The target is an ANTAR domain-containing protein from Actinomycetota, or possibly one domain of it: MANPGRLQRQALTAVERSIEALGRGDPVSARMAIATALDRDQTGIYVGMADAVDLAAGMLEREEPVSDEAWSHLADAVGPGPLQALVEAVRH

The starting binder is a 121-residue nanobody (VHH), numbered sequentially along its chain: EVQLVESGGGLVQPGGSLRLSCAASGSINDDNPMAWYRQAPGKGRELVAGIASDGITFYADSVKGRFTISRDNAKNTLYLQMNSLRPEDTAVYYCAFLRNRPGKKRSRLYWGQGTLVTVSS

Here is the predicted structure of the unmutated complex.
């Protein structure tokens, strides 16, 4: 049986993968990763990311770059901290 | 260049089965993520099932246990086996292919033209 702390670490890893996939223009991997993250998330802290990832991935699926507004939405959804720094690192 | 040709859609009764195929041609290797999306009338396109670059499969909750994604690398063909079909599965199904481009910052996304699946009595 999975340890709740282990599942929460897997959720974090999946969140990071989703952000990185968006940064490289890969909406398939981004959507798969956020779904995994939400499945593993024991505390609910990532639930707000679903809409932000959907917005950004949708732009990529329409062959558009992720807009500054969509990146900012994602940055706000993850909140201050290491994940927000990751968002800022991949958006460039 | 990559070309994707989907087939296998059609009209089927609730509870029925269909197998979709997506033949990929061009510069293809086993590491490229591939996926099936669907778009119902008046709705956005949604990811149904995918195969990541490492071979791990993903299924949307609405299709788990009923749909199976698979890939035949010798034929460069992606499949979606759809069992226990329901009216809410009615949609145009699209194959998607993600190619990483060496020396480029972004991957390139390719879509098929779609194949219609209608589930109705």
């Amino acid at each position: 049986m999975a340890n709740p702390g282990r599942l929460q670490r897997q959720a974090l890893t999946a969140v990071e993968r989703s952000i990185e996939a968006l940064g490289r223009g890969d909406p398939v991997s981004a959507r798969m990763a956020i779904a995994t993250a939400l499945d593993r998330d024991q505390t609910g802290i990532y639930v707000g990311m679903a809409d932000a990832v959907d917005l950004a991935a949708g732009m990529l699926e329409r062959e558009e770059p992720v807009s500054d507004e969509a990146w900012s939405h994602l940055a706000d959804a993850v909140g201050p901290g290491p994940l927000q720094a990751l968002v800022e690192a991949v958006r460039h | 260049e990559v070309q994707l040709v989907e087939s296998g859609g059609g009209l089927v009764q609730p509870g029925g089965s269909l197998r979709l195929s997506c033949a990929a041609s061009g510069s293809i290797n086993d590491d490229n993520p591939m996926a099936w999306y669907r778009q119902a009338p008046g709705k956005g396109r949604e990811l149904v099932a995918g195969i990541a670059s490492d071979g791990i499969t993903f299924y949307a909750d609405s299709v788990k246990g009923r749909f199976t994604i698979s890939r035949d690398n010798a034929k460069n063909t992606l499949y979606l086996q759809m069992n226990s079909l329901r009216p809410e599965d009615t949609a145009v199904y699209y194959c998607a292919f993600l190619r990483n481009r060496p020396g480029k910052k972004r991957s390139r996304l390719y879509w098929g033209q779609g194949t219609l699946v209608t589930v109705s009595s």

The site is mostly helical. It includes the target's stretch from Arg24 to Ala35, with Gly25 and Asp26 in a loop, plus Glu61 and His92. The binder's CDR3 meets target Arg24, Asp26 and His92, while CDR2 covers Met32 and Ala35. From the binder's framework, Tyr37 and Trp111 reach target Glu61, and Leu47 reaches Arg31. All structures and binding changes here are computed predictions, with no measurement to confirm them.

## Mutant 1: P33K and G50R

Binder Pro33, in CDR1, grazes target Asp26 and Ser29, and Gly50, in CDR2, grazes Met32. Once both edits are made, binding is expected to decrease relative to the starting design.

The mutant has no reliable pose. Two long, positive side chains may be hard to accommodate near target Val28, Arg31 and Met32, but either edit could be responsible.

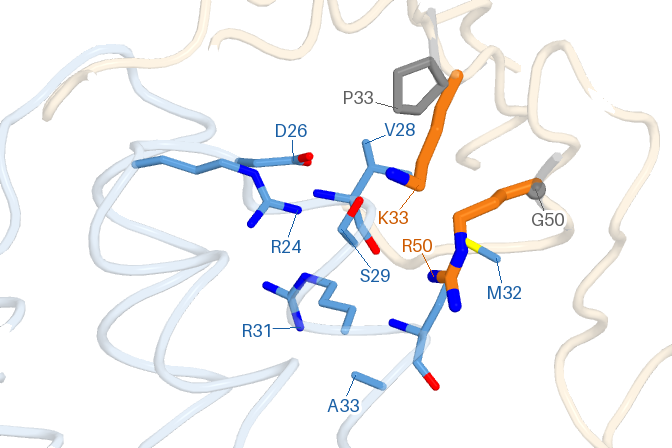
G50R and P33K laid onto the earlier design's pose near target Val28, Arg31 and Met32, with old side chains in gray, new ones in orange and target residues in blue. These views use one predicted model apiece and draw its polar contacts as dashes; the text goes by what most predictions agree on, which may be fewer bonds.

## Mutant 2: F58I and R106W

Binder Phe58, in CDR2, rests on target Met32 and Ala35, and Arg106, in CDR3, lies against Arg24. With these edits, the modelled binder appears to hold the target less tightly.

Its placement is uncertain, so there are no new contacts to trust. Losing the flat ring at 58 or adding a bulky one at 106 could explain the drop.

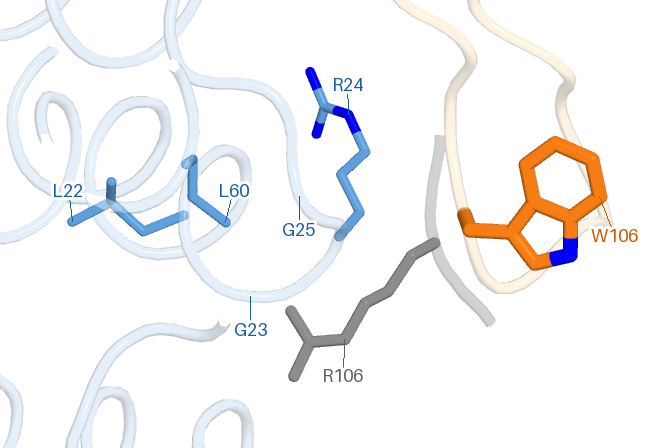
R106W beside target Gly23, Arg24 and Gly25.

## Mutant 3: F58K and L98F

Binder Phe58 again gives up its ring over target Met32 and Ala35, while Leu98, in CDR3, sits against Asp26. For this mutant, the interface is predicted to bind about as well as before.

Lys58 lies along target Met32 and Thr36 and forms a salt bridge with Asp39. Phe98 touches Gly25 and Asp26, but binder Arg106 loses its contact with Arg24. Gains and losses may cancel, and the starting design stays.

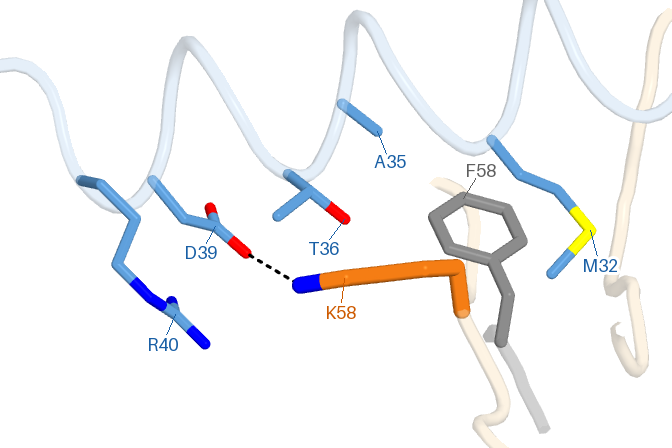
F58K with target Met32, Ala35, Thr36 and Asp39.

## Mutant 4: G50Y and L109A

Binder Gly50 only skims target Met32, and Leu109, in CDR3, lightly touches Pro27, Leu60, Glu61 and Glu63. In this binder, the pair is predicted to reduce binding.

No dependable complex emerges. A rigid ring may crowd the space at 50, or alanine may leave a gap at 109.

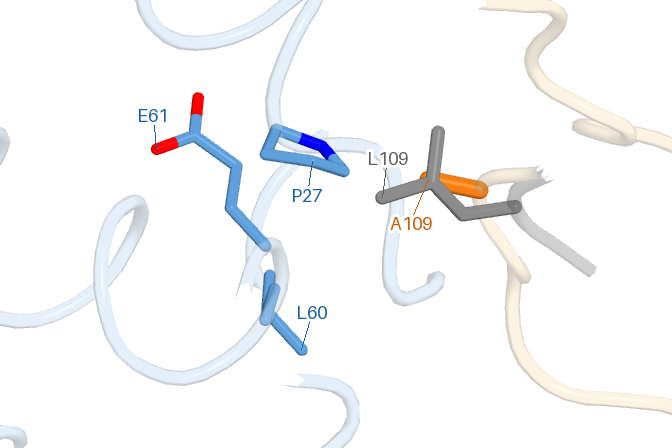
L109A laid onto the earlier design's pose, near target Pro27, Leu60 and Glu61.

## Mutant 5: A52L

Binder Ala52, in CDR2, sits against target Met32. Introduced into this binder, A52L is a predicted setback for binding.

The mutant cannot be placed with confidence. Since alanine already reaches Met32, there is probably little room for a larger, branched side chain.

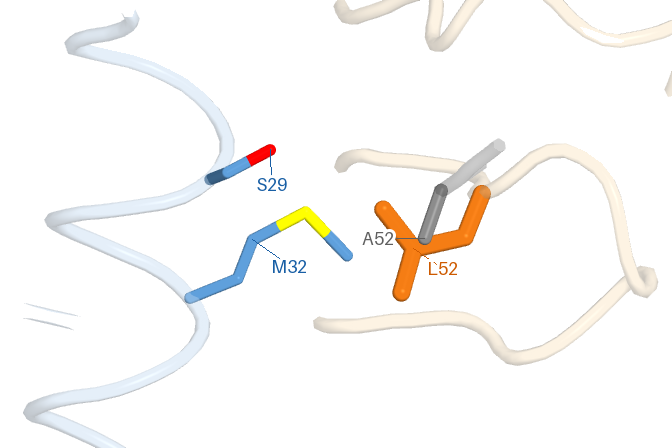
A52L next to target Ser29 and Met32.

## Mutant 6: I56Q and L109I

Binder Ile56, in CDR2, just brushes target Met32, and Leu109 makes its light contacts around Pro27 and Glu61. These edits leave an about equally good binder in the prediction.

Gln56 remains marginal, while Ile109 settles against target Pro27. Binder Leu98 gains contact with Val28, and Arg106 loses Arg24. Both edited positions seem to tolerate these swaps, and neither edit is kept.

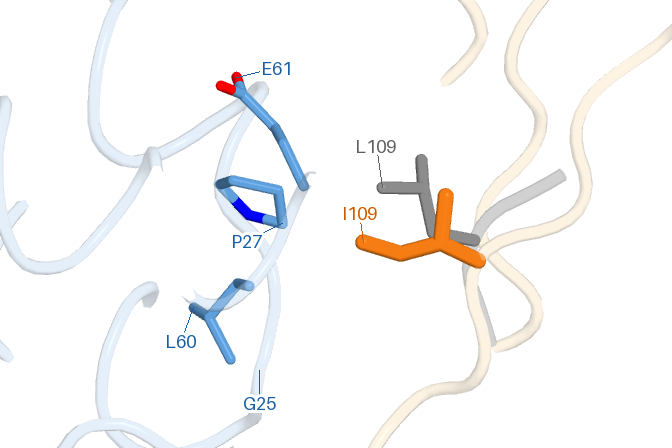
L109I near target Pro27, Leu60 and Glu61.

## Mutant 7: L98T

Binder Leu98 presses a purely hydrocarbon side chain against target Asp26. Once it becomes threonine, binding is expected to increase relative to the starting design.

Thr98 hydrogen-bonds to target Asp26 and fits against both Asp26 and Val28. Threonine likely suits this mixed surface because it offers a hydroxyl for the acid and a methyl for nonpolar contact. This mutant becomes the best design so far.

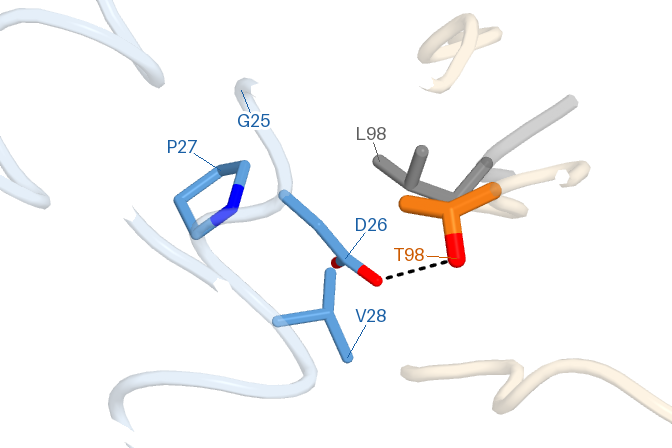
L98T with target Asp26, Pro27 and Val28.

## Mutant 8: K105G

Binder Lys105, in CDR3, hydrogen-bonds to the backbone of target His92. With K105G, the modelled binder appears to bind less tightly than the best design so far.

Gly105 makes no lasting contact, and a new hydrogen bond from binder Asn100 to target Arg24 does not compensate. The lysine probably tethers the loop to the target's C-terminus, and glycine may also make the loop floppier.

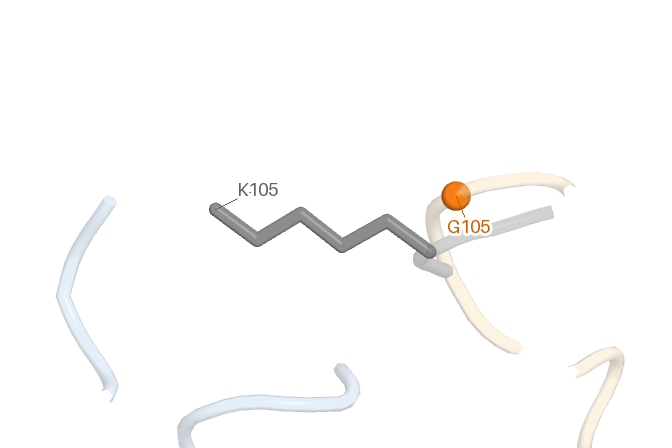
K105G, with the old binder laid onto the new pose and no target residue close enough to draw.

## Mutant 9: T98N

Binder Thr98 hydrogen-bonds to target Asp26 and touches Val28. For the T98N mutant, the interface is predicted to bind worse.

Asn98 keeps the Asp26 bond and adds one to the backbone of Gly25, but no longer reaches Val28. Binder Asn100 and Ser107 gain contacts with target Arg24, while Arg106 loses its own. Extra hydrogen bonds are not enough here, perhaps because threonine's compact, partly nonpolar shape fits better. Thr98 stays.

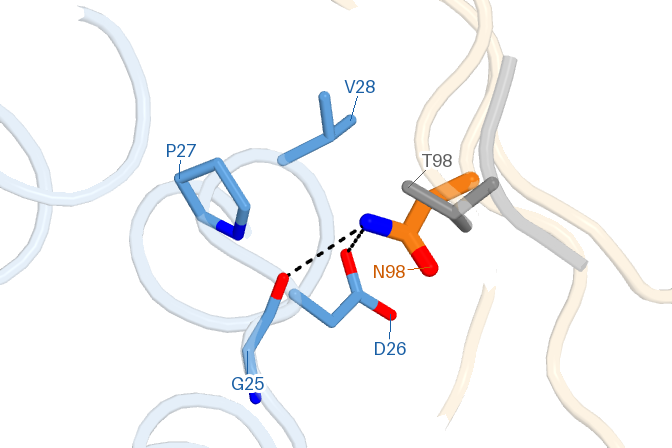
T98N with target Gly25, Asp26 and Val28.

## Mutant 10: S107Y

Binder Ser107, in CDR3, forms a backbone-to-backbone hydrogen bond with target Arg24. In this binder, S107Y is not expected to alter binding appreciably.

Tyr107 retains that bond and leans on target Arg24 and Asp26, while binder Trp111 gains a hydrogen bond to the backbone of Glu61. The main-chain bond may be what matters at 107, and the edit is not kept.

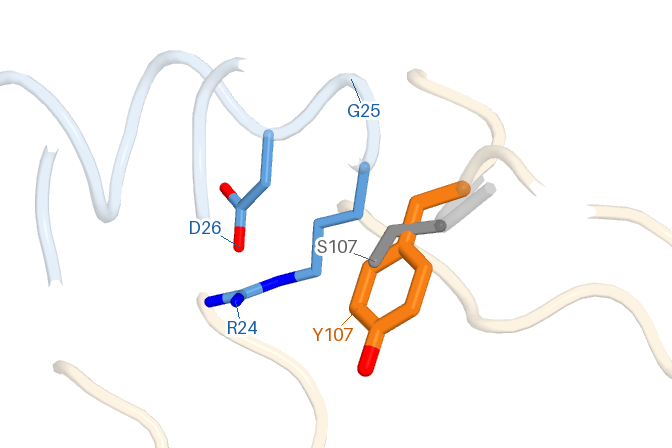
S107Y alongside target Arg24, Gly25 and Asp26.

## Mutant 11: S107T

Binder Ser107, with its main-chain link to target Arg24, now gains just a methyl group. Introduced into this binder, S107T is a roughly neutral change for predicted binding.

Thr107 keeps the link, touches Arg24 and adds hydrogen bonds to the backbones of Arg24 and Gly25. Serine, tyrosine and threonine perform alike, which suggests the side chain matters little. Ser107 stays.

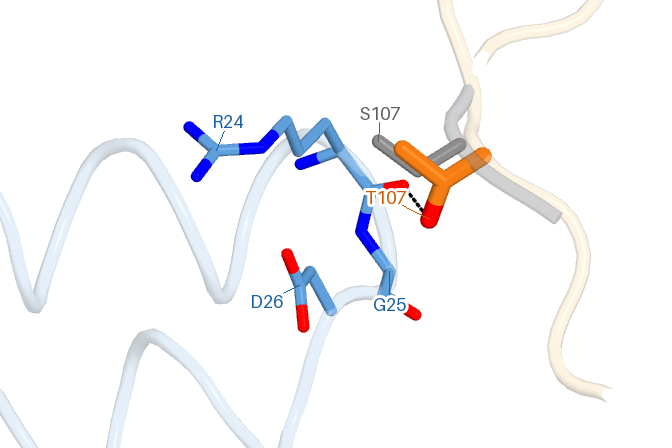
S107T alongside target Arg24, Gly25 and Asp26.

## Mutant 12: G50N and F58Y

Binder Gly50 hardly reaches target Met32, while Phe58 covers Met32 and Ala35. Together, the edits leave a stronger predicted binder than the best design so far.

Asn50 hydrogen-bonds to the backbone of target Val28 and nestles against Met32, and Tyr58 rests on Ala35. Binder Tyr37 and Leu109 lose contact with Val28 and Pro27, respectively. A modest side chain at 50 may fill space that glycine leaves empty, though neither edit is tested alone. Both are carried forward with Thr98.

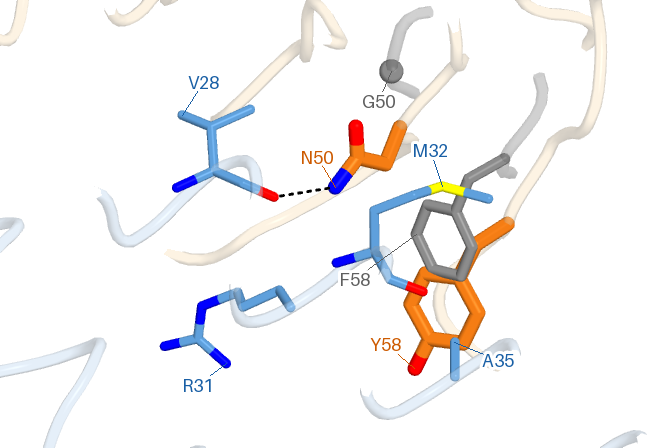
F58Y and G50N with target Val28, Arg31, Met32 and Ala35.

## Mutant 13: N100I

Binder Asn100, in CDR3, makes only glancing contact with target Arg24. Once it becomes isoleucine, binding is expected to fall sharply relative to the best design so far.

The mutant has no trustworthy pose, and so faint a contact does not explain the loss. Asparagine may support a CDR3 shape that a branched, hydrophobic residue disrupts.

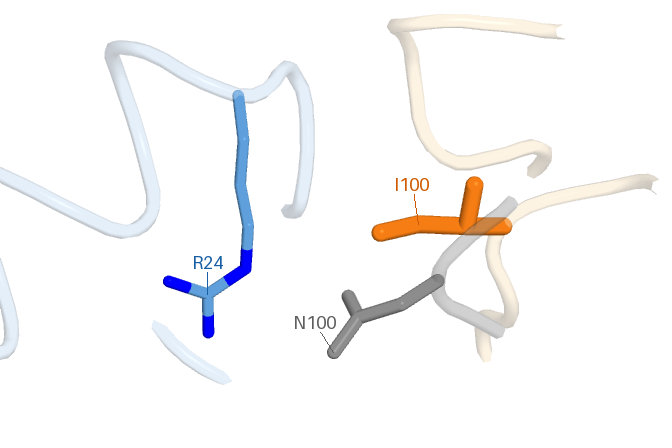
N100I near target Arg24.

## Mutant 14: A52V and N100I

In the best design so far, binder Ala52 only grazes target Met32, and Asn100 grazes Arg24. With both edits, the modelled binder appears to bind far less tightly.

Again the pose is unresolved. N100I alone already gives a large drop, so all this shows about Val52 is that it provides no rescue.

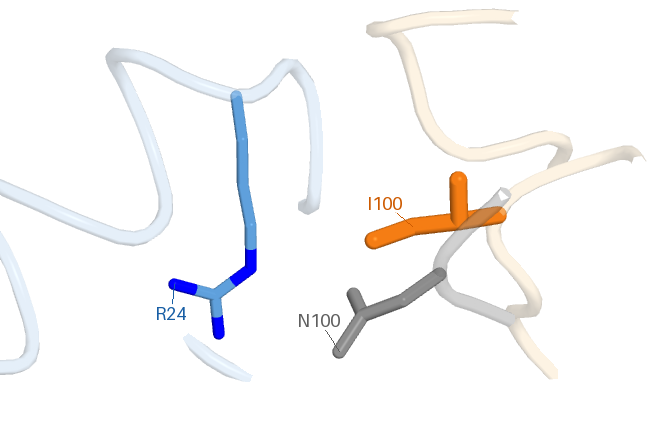
N100I, in the double mutant, near target Arg24.

## Mutant 15: M34I and N50M

Binder Met34, in CDR1, brushes target Val28, while Asn50 bonds to the Val28 backbone and touches Met32. For this mutant, the interface is predicted to bind better.

Met50 gives up the hydrogen bond and lies against both target Arg31 and Met32, and binder Tyr37 regains Val28. Ile34 has no persistent target contact. Flexible, uncharged methionine plausibly suits the hydrocarbon parts of Arg31 and Met32, but Ile34 could also help from within the fold. Both edits enter the best design so far.

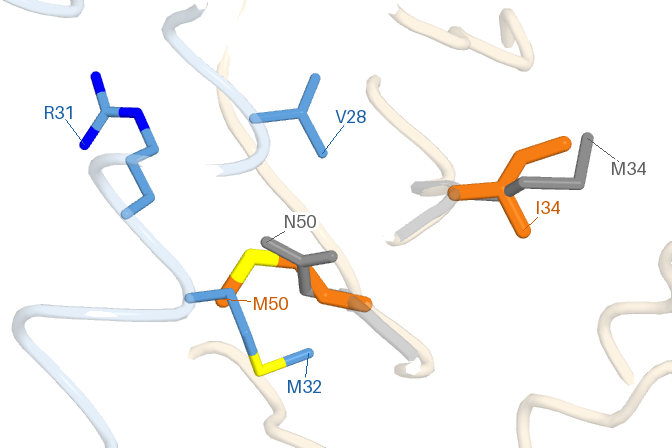
N50M and M34I with target Val28, Arg31 and Met32.

## Mutant 16: P33I and R106E

Binder Pro33 now sits snugly against target Val28, Ser29 and Met32, and Arg106 lies along Arg24. In this binder, the pair is predicted to reduce binding greatly.

Ile33 keeps the same partners, Glu106 makes only faint contact with target Arg24, and binder Ser107 picks up Asp26. The opposite charge at 106 yields no salt bridge. Lost packing there, or the loss of proline's rigidity in CDR1, could account for the drop.

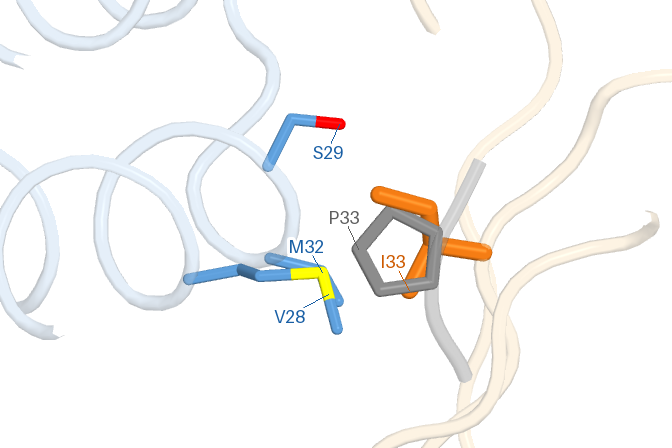
P33I against target Val28, Ser29 and Met32.

## Mutant 17: T98K and N100W

Binder Thr98 touches and hydrogen-bonds to target Asp26, and Asn100 skims Arg24. Introduced together, these edits are a major predicted setback for binding.

No credible pose results. Lysine could in principle pair with Asp26 but may be too long, and tryptophan may disturb the loop as isoleucine seems to. Their effects cannot be separated.

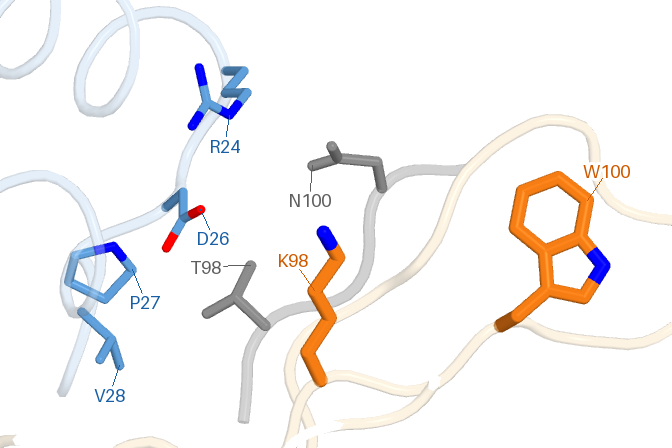
T98K and N100W laid onto the earlier design's pose, near target Arg24, Asp26 and Val28.

## The best design and what the target wants

Mutant 15 is the best overall, with a confidently modelled interface and far better predicted binding than the start. It carries M34I, G50M, F58Y and L98T: EVQLVESGGGLVQPGGSLRLSCAASGSINDDNPIAWYRQAPGKGRELVAMIASDGITYYADSVKGRFTISRDNAKNTLYLQMNSLRPEDTAVYYCAFTRNRPGKKRSRLYWGQGTLVTVSS

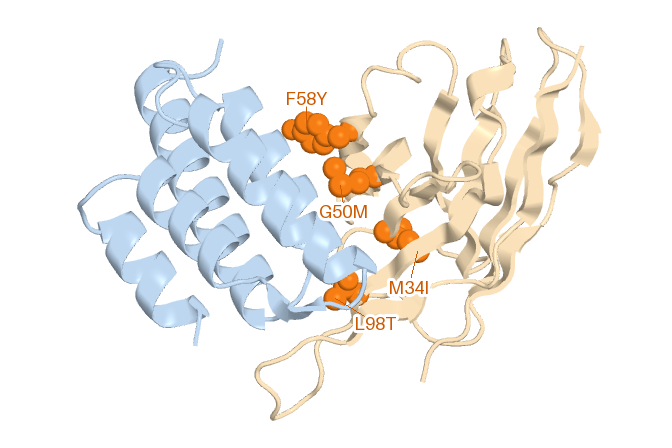
The whole final complex, with the target pale blue, the binder pale orange and side chains that differ from the start as orange spheres.

The predictions favor close, uncharged packing over the target's helix from Val28 to Thr36. Binder Pro33, Met50, a small Ala52 and Tyr58 surround target Met32, with Leu47 and Met50 against Arg31. At target Asp26 they favor a compact hydrogen-bonding partner, and Thr98 is the clearest gain from a single edit.

They also favor keeping binder Lys105, which reaches the backbones of target Val90 and His92, and Asn100, despite its faint contact. Binder Arg106 and the backbone at 107 hold target Arg24, with latitude for the side chain at 107. Binder Tyr37 and Trp111 meet target Glu61, and Leu109 covers Pro27.

Avoid leucine at binder position 52, asparagine at 98, isoleucine at 100 and glycine at 105, each of which lowers predicted binding by itself. Arginine or tyrosine at 50, tryptophan at 100, and replacements of Pro33 or Arg106 also look risky, though they fare badly only alongside other edits. Across this site, the predictions favor a good fit over simply adding hydrogen bonds or charges.